# Tuning a nanobody against Cmr5, mutation by mutation

Cmr5 is a subunit of type III-B CRISPR complexes, and the target here was the version from Thermocrinis. The site was a mostly helical surface with an adjoining loop.

Target sequence: MRSKVQKLAQLAYECVKEVKGKEFASKYLAYARKLPSMITYNGLLTTVAFAKTKAKKEDAWRKLLEHLEKFLRKEGIKQDNKDLIEFLSEREVQEYRFITKRVLDFSQWLKRVAEGEIEDEGKAD

Starting nanobody: QVQLVETGGGLVQAGGSLRLSCAASGNTVNFSIMGWYRQAPGKQRELVAAIFLSGFTDYADSVQGRFTISRDNAKNAVYLQMNSLTPEDTAVYFCNALEIRLGRGVTIYQYWGQGTQVTVSS

Predicted starting complex, target first:
Amino acid sequence: MRSKVQKLAQLAYECVKEVKGKEFASKYLAYARKLPSMITYNGLLTTVAFAKTKAKKEDAWRKLLEHLEKFLRKEGIKQDNKDLIEFLSEREVQEYRFITKRVLDFSQWLKRVAEGEIEDEGKAD
Amino acid sequence: QVQLVETGGGLVQAGGSLRLSCAASGNTVNFSIMGWYRQAPGKQRELVAAIFLSGFTDYADSVQGRFTISRDNAKNAVYLQMNSLTPEDTAVYFCNALEIRLGRGVTIYQYWGQGTQVTVSS
């Protein structure tokens, strides 16, 4: 039986492998590095809203959002077809805080794994 | 409706400084995120800096350490202090704001100013 830490690390690794080698990989790394502090200081809903406006033009933000949704589905937290913002806005305060904490934990593993798996070519791509 | 109005653009010599201001007209709302984008001729619009209601900031790598974004929530305004300007900073600078409205659902509104020209001569 895997621990919660092992499950988070495994999913983060799977998510990053989908991105490794892609044209947008270095931007994904840059955004994954920022994601934990964005969630910590601004909250999950605001962070997701910002990412969605960027996702229209940036594959790296689109992939990050897909990976956050994949995490929520794997945890059994999200099971519907609603947009992520709509889903989050419908949560009671205590559930929203729980979800935010879980996503924050996952985002820290995404950062760590992306730093280990994606070559940092700087932000000049 | 809400309109964003930029001021402070102009012509400046390389190494100089400019301060851009942007104020929202209309009813006062707390924008979740305010920021600045720029677009040089023949290039796509790019993020320069963003500032969240919390005070968290994010900068493009090309301006890190030279530009400082700030906001005044009471005045519903955002500012960009631009130091050590180079000709590569020449662009139209656009104010941007993101409003998240919570009601029965969530609606996200994005607002753009009309832009202010910044020209940095060598």

Residues are numbered sequentially along each chain, not by an antibody scheme. The structures and binding effects below are a model's plausible guesses, and none was measured. Each step mutated the reference, meaning the best design up to that point.

## Step 1: I100V

The nanobody's I100, in CDR3, rested against target T46 and A49. Trimming it to valine raised predicted affinity sharply, and the variant became the reference.

The pose shifted. V100 now met target L45, while binder S32 reached target T46, and framework residues Y37 and E46 gained contacts with target T53 and K57. Some contacts were lost, including binder D58's salt bridge to target K34. Removing one carbon probably let the whole nanobody settle into a better fit.

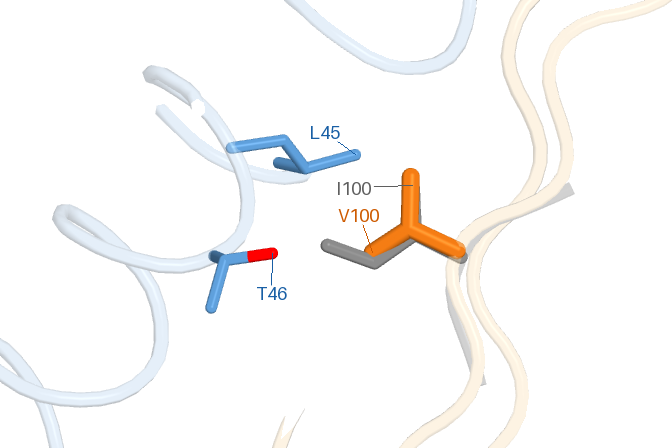
I100V near target L45 and T46, with the old binder overlaid on the new pose: old side chain gray, new one orange, target residues blue. Only one of the repeated predictions is pictured each time, with dashes for its possible hydrogen bonds; some don't hold up in repeat predictions, and the text doesn't count them.

## Step 2: I33N

In CDR1, I33 leaned on target T46. With asparagine there, predicted affinity fell steeply, and the model could not place the nanobody reliably. A polar amide may be a poor substitute for the hydrocarbon covering that threonine.

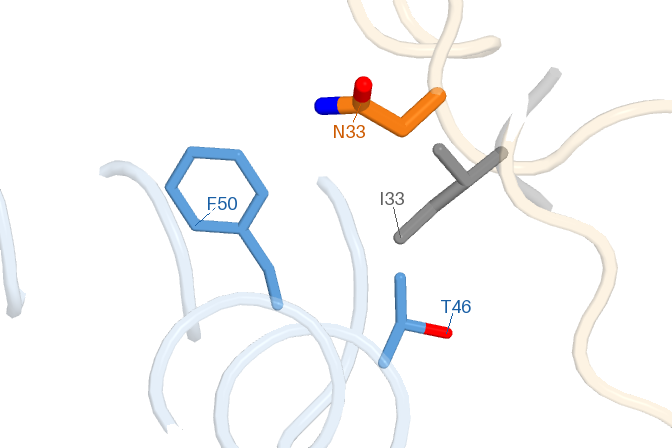
I33N beside target T46 and F50.

## Step 3: F52E + R104L

F52, in CDR2, lay across target M38, N42, T46 and F50, while CDR3's R104 shared a backbone hydrogen bond with target V93. The pair of mutations caused a large drop in predicted affinity and left no dependable pose. Putting a charge on a largely nonpolar patch is the likelier cause, though the two changes were not separated.

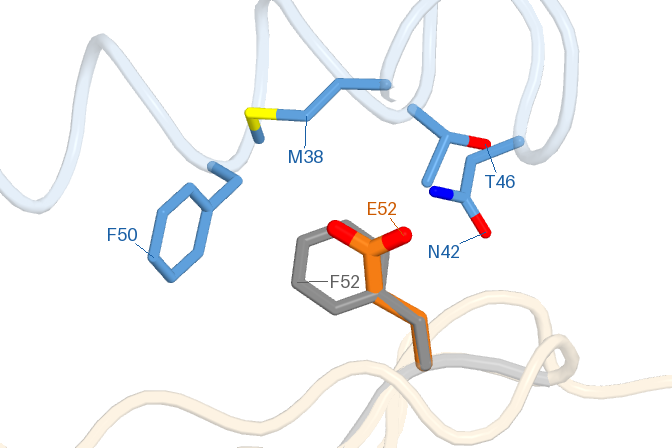
F52E overlaid on the reference pose, with target M38, N42, T46 and F50.

## Step 4: F52P + G103T

This step paired a change to the same ring with one at binder G103, which only grazed target V93. Predicted affinity plunged, and the binding mode became uncertain. Proline removes the aromatic surface and threonine restricts a flexible loop position, so either could have contributed.

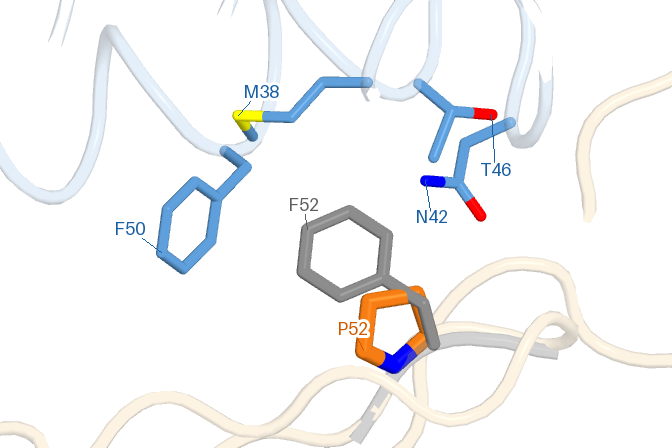
F52P superimposed on the reference pose, near target M38, N42, T46 and F50.

## Step 5: F52Y + V100P

Here F52 gained a hydroxyl on the ring that covered its target patch, and V100, the partner of target L45, became proline. Again predicted affinity fell a long way, with no trustworthy pose. The hydroxyl may have lacked room, or proline may have distorted CDR3.

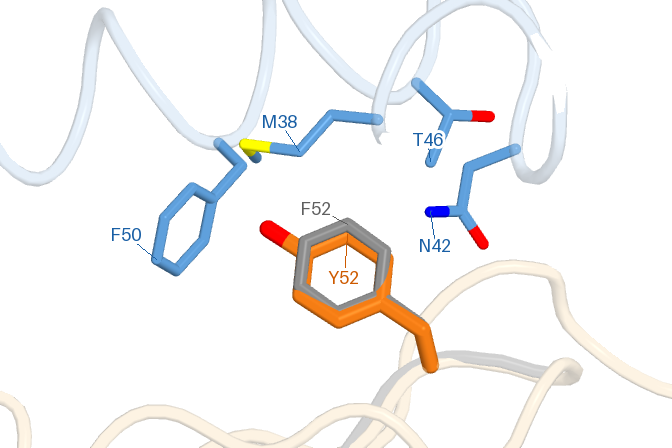
F52Y laid onto the reference pose, facing target M38, N42, T46 and F50.

## Step 6: S54A

CDR2's S54 formed a hydrogen bond with target N42. Removing its hydroxyl left predicted affinity about level, so the reference kept serine. Alanine just brushed target Y41 and N42, suggesting that the bond added little beyond what water could offer.

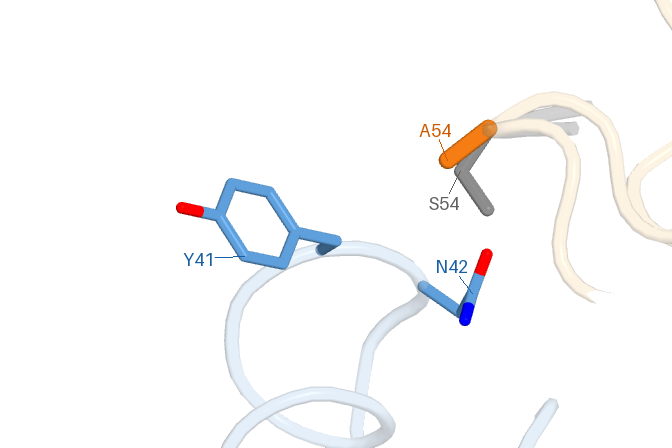
S54A next to target Y41 and N42.

## Step 7: F52V

This time F52, spanning target M38, N42, T46 and F50, was mutated alone. Predicted affinity dropped heavily, and no convincing pose emerged. Valine is also hydrophobic, so the position probably needs the ring's size and flat shape as well.

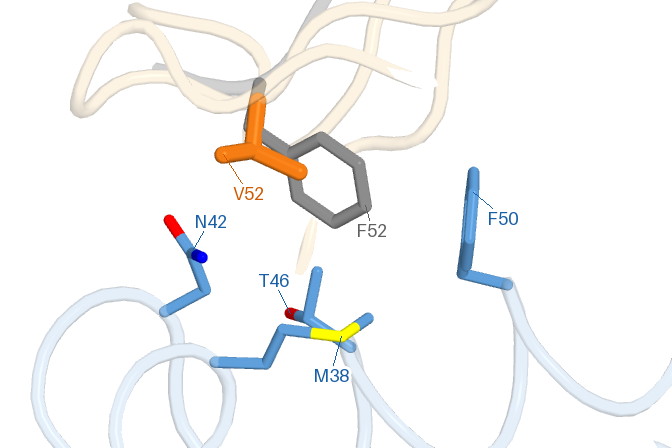
F52V against target M38, N42, T46 and F50.

## Step 8: F56M

Further along CDR2, F56 sat against target S37 and M38. Methionine brought a rise in predicted affinity and joined the reference. It kept both contacts and added target Y41, perhaps because a flexible chain followed the helix surface better than a rigid ring.

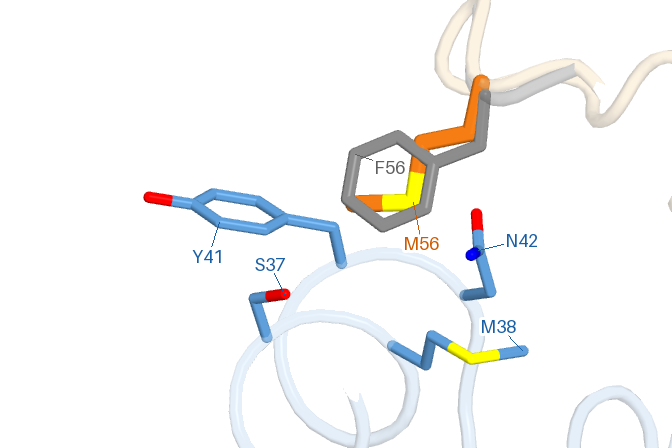
F56M alongside target S37, M38, Y41 and N42.

## Step 9: S32N + G105K

Binder S32 touched target T46, and G105 skimmed target R91, E92 and V93. Predicted affinity rose, and both mutations were carried forward.

N32 stayed on T46, K105 lay along R91 and E92, and neighboring binder R104 gained a salt bridge to E92. Fuller contact with the target loop could explain the gain, but neither mutation was tested alone.

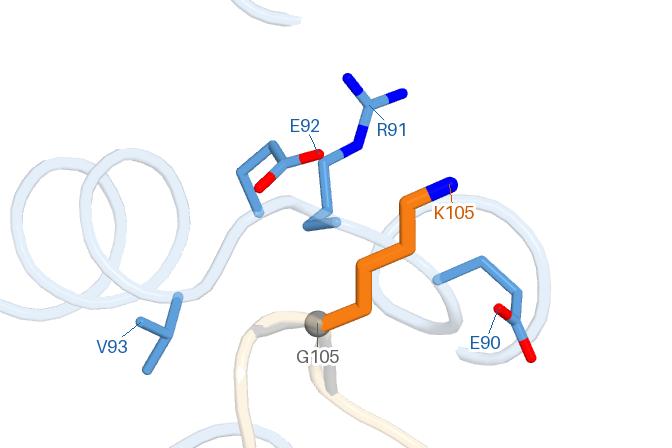
G105K at the target loop, showing E90, R91, E92 and V93.

## Step 10: F52L + V100E

In the updated reference, F52 contacted target N42, T46 and F50, and V100 still met target L45. Changing both sent predicted affinity far down.

L52 lost T46. E100 left L45, touched target G43 and formed hydrogen bonds with target T46 and Y96. CDR1 and CDR2 picked up bonds to target N42, but framework contacts with target T53 and K57 disappeared. The new bonds apparently could not offset the lost packing and the likely cost of burying a charge, though the blame cannot be divided between the mutations.

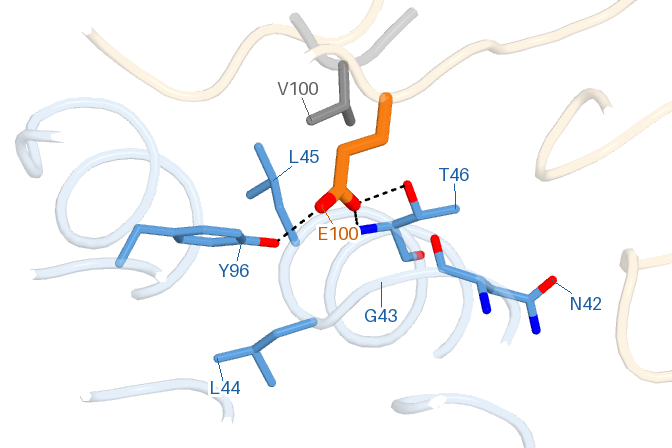
V100E among target N42, G43, L44, L45, T46 and Y96.

## Step 11: A50S

The nanobody's A50 only just reached the target's F50. Serine made no real difference to predicted affinity and was not kept. Both it and binder I33 now rested on that ring, but the extra contact seemed to count for little.

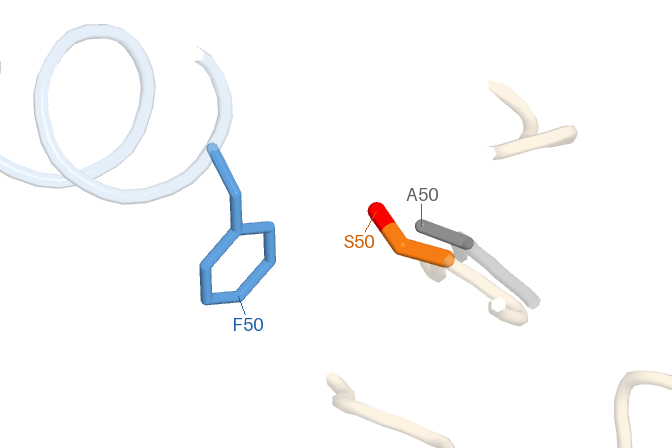
Binder mutation A50S beside target F50.

## Step 12: K105T

Binder K105 ran along target R91 and E92. Predicted affinity held steady with threonine, and lysine stayed. The shorter, neutral side chain kept both contacts, so a positive charge here seemed unnecessary.

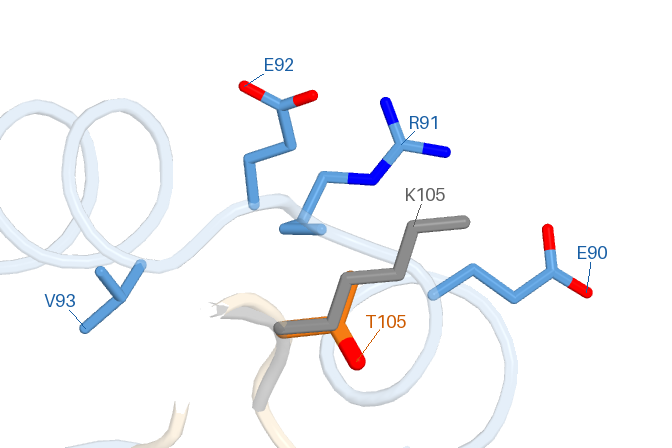
K105T with target E90, R91, E92 and V93.

## Step 13: R104P

Binder R104 had a salt bridge to target E92 and a backbone hydrogen bond with target V93. Swapping in proline barely moved predicted affinity, and the reference stood. The bridge vanished, the backbone bond survived, and binder V100 gained contact with target T46. The salt bridge was probably dispensable.

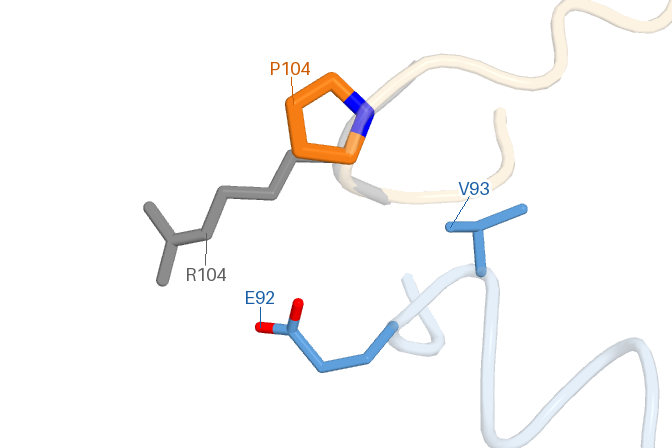
R104P near target E92 and V93.

## Step 14: I108L

CDR3's I108 nestled against target L45 and I85. Predicted affinity was essentially unchanged with leucine, which was not adopted. L108 retained only L45, and binder R104 lost its salt bridge. Either hydrophobic shape appeared adequate here.

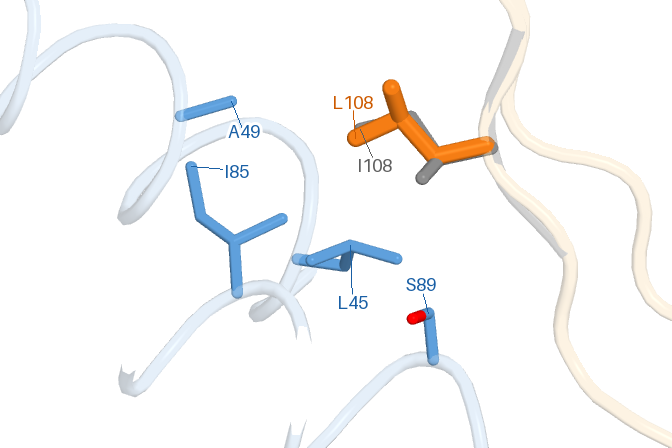
I108L amid target L45, A49, I85 and S89.

## Step 15: R104S + K105H

Together, binder R104 and K105 engaged target R91, E92 and V93. Replacing both left predicted affinity much as it was, and the reference unchanged. The salt bridge went, as did binder V106's packing against V93, but S104 kept the backbone bond and H105 still covered R91 and E92. This hold on the loop seemed to depend little on charge.

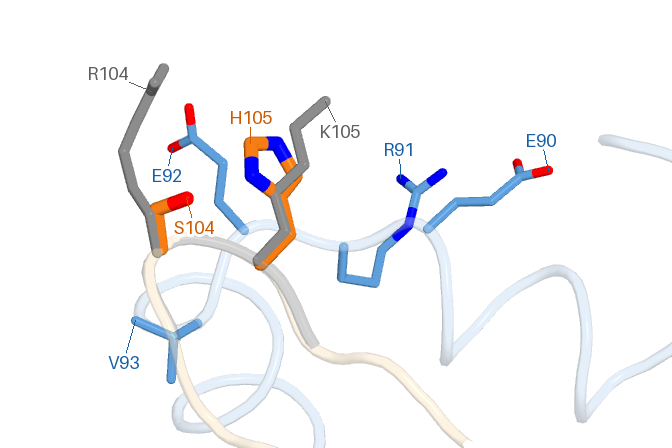
R104S + K105H opposite target E90, R91, E92 and V93.

## Step 16: K105R

K105, lying against target R91 and E92, was exchanged for arginine. The result was a near tie in predicted affinity, so lysine remained. Arginine preserved those contacts and added a hydrogen bond to the backbone of target E90, which may have been too exposed to matter.

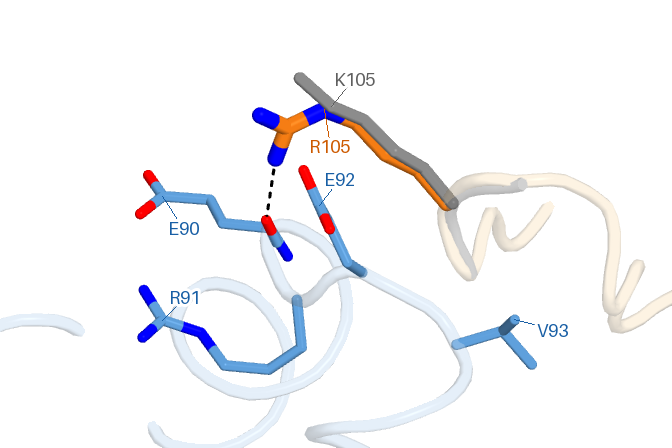
K105R by target E90, R91, E92 and V93.

## Step 17: L102F

In CDR3, L102 pressed against target V93 and Y96. With phenylalanine, predicted affinity stayed flat, and the mutation was set aside. The ring touched the same residues, suggesting there was room for it but little more to gain.

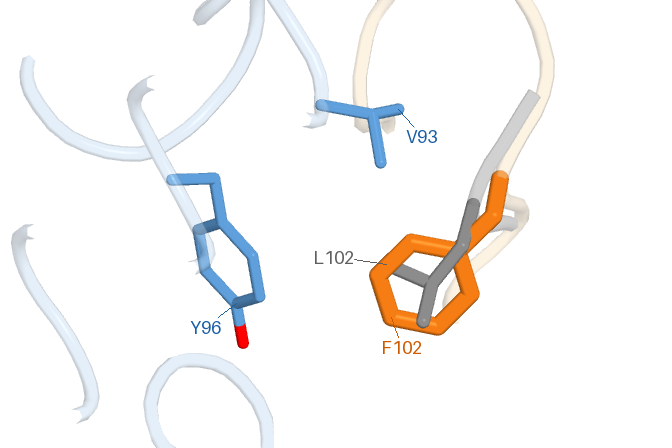
L102F against target V93 and Y96.

## Step 18: V106F

Binder V106 also contacted target V93 and Y96, and its backbone bonded to that of target R91. Predicted affinity fell with phenylalanine, so valine was retained.

F106 touched target L45, S89 and Y96, and its backbone bond moved to S89. Farther away, binder Y37 and L47 lost target T53, and binder D58 lost its packing on target K54. The bulky ring probably nudged the nanobody out of position.

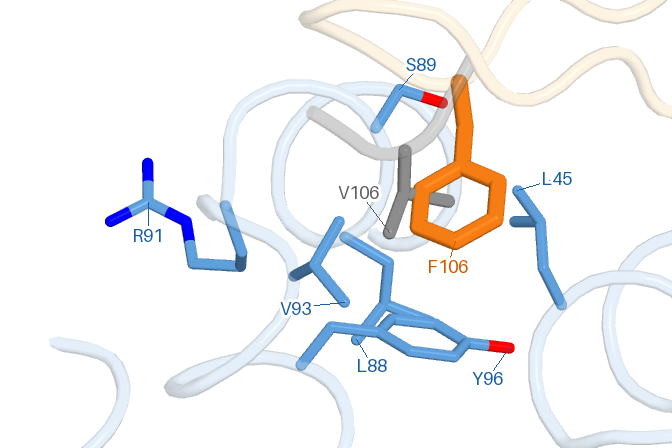
V106F surrounded by target L45, L88, S89, R91, V93 and Y96.

## The best design

The best design came from step 9 and carried S32N + F56M + I100V + G105K. Its predicted affinity was far above the starting nanobody's, and its interface was modelled with confidence.

Final nanobody: QVQLVETGGGLVQAGGSLRLSCAASGNTVNFNIMGWYRQAPGKQRELVAAIFLSGMTDYADSVQGRFTISRDNAKNAVYLQMNSLTPEDTAVYFCNALEVRLGRKVTIYQYWGQGTQVTVSS

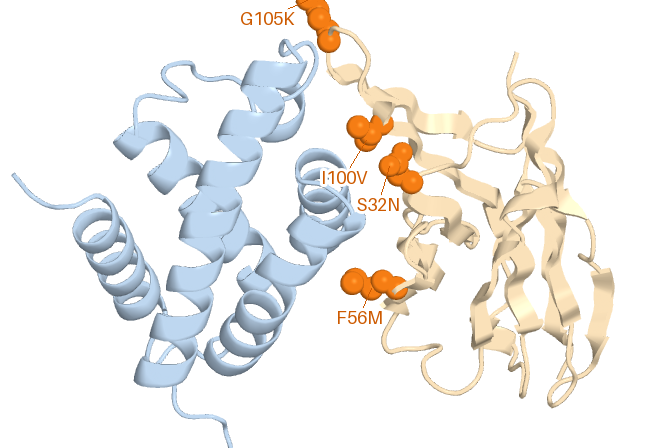
The final complex, with the target pale blue, the nanobody pale orange and mutated side chains as orange spheres.

## What Cmr5 wants from a binder

The predictions favored nonpolar cover for the helical face around target N42, L45, T46 and F50. On the binder, that meant phenylalanine at 52, isoleucine at 33 and a compact valine at 100, with methionine at 56 against target M38 and isoleucine or leucine at 108. The framework completed the interface along target T53, K54 and K57.

At the target loop, the model favored backbone hydrogen bonds from binder positions 104 and 106 to V93 and R91, with valine at 106 and leucine or phenylalanine at 102 against target V93 and Y96. Binder positions 104 and 105 accepted varied side chains, and 50 and 54 accepted alanine or serine.

The changes to avoid, by these predictions, were asparagine at binder position 33, a bulky ring at 106 and replacing F52, since every variant lacking it fared far worse. Proline and glutamate at 100 were also suspect, although each was tried only alongside a change at 52.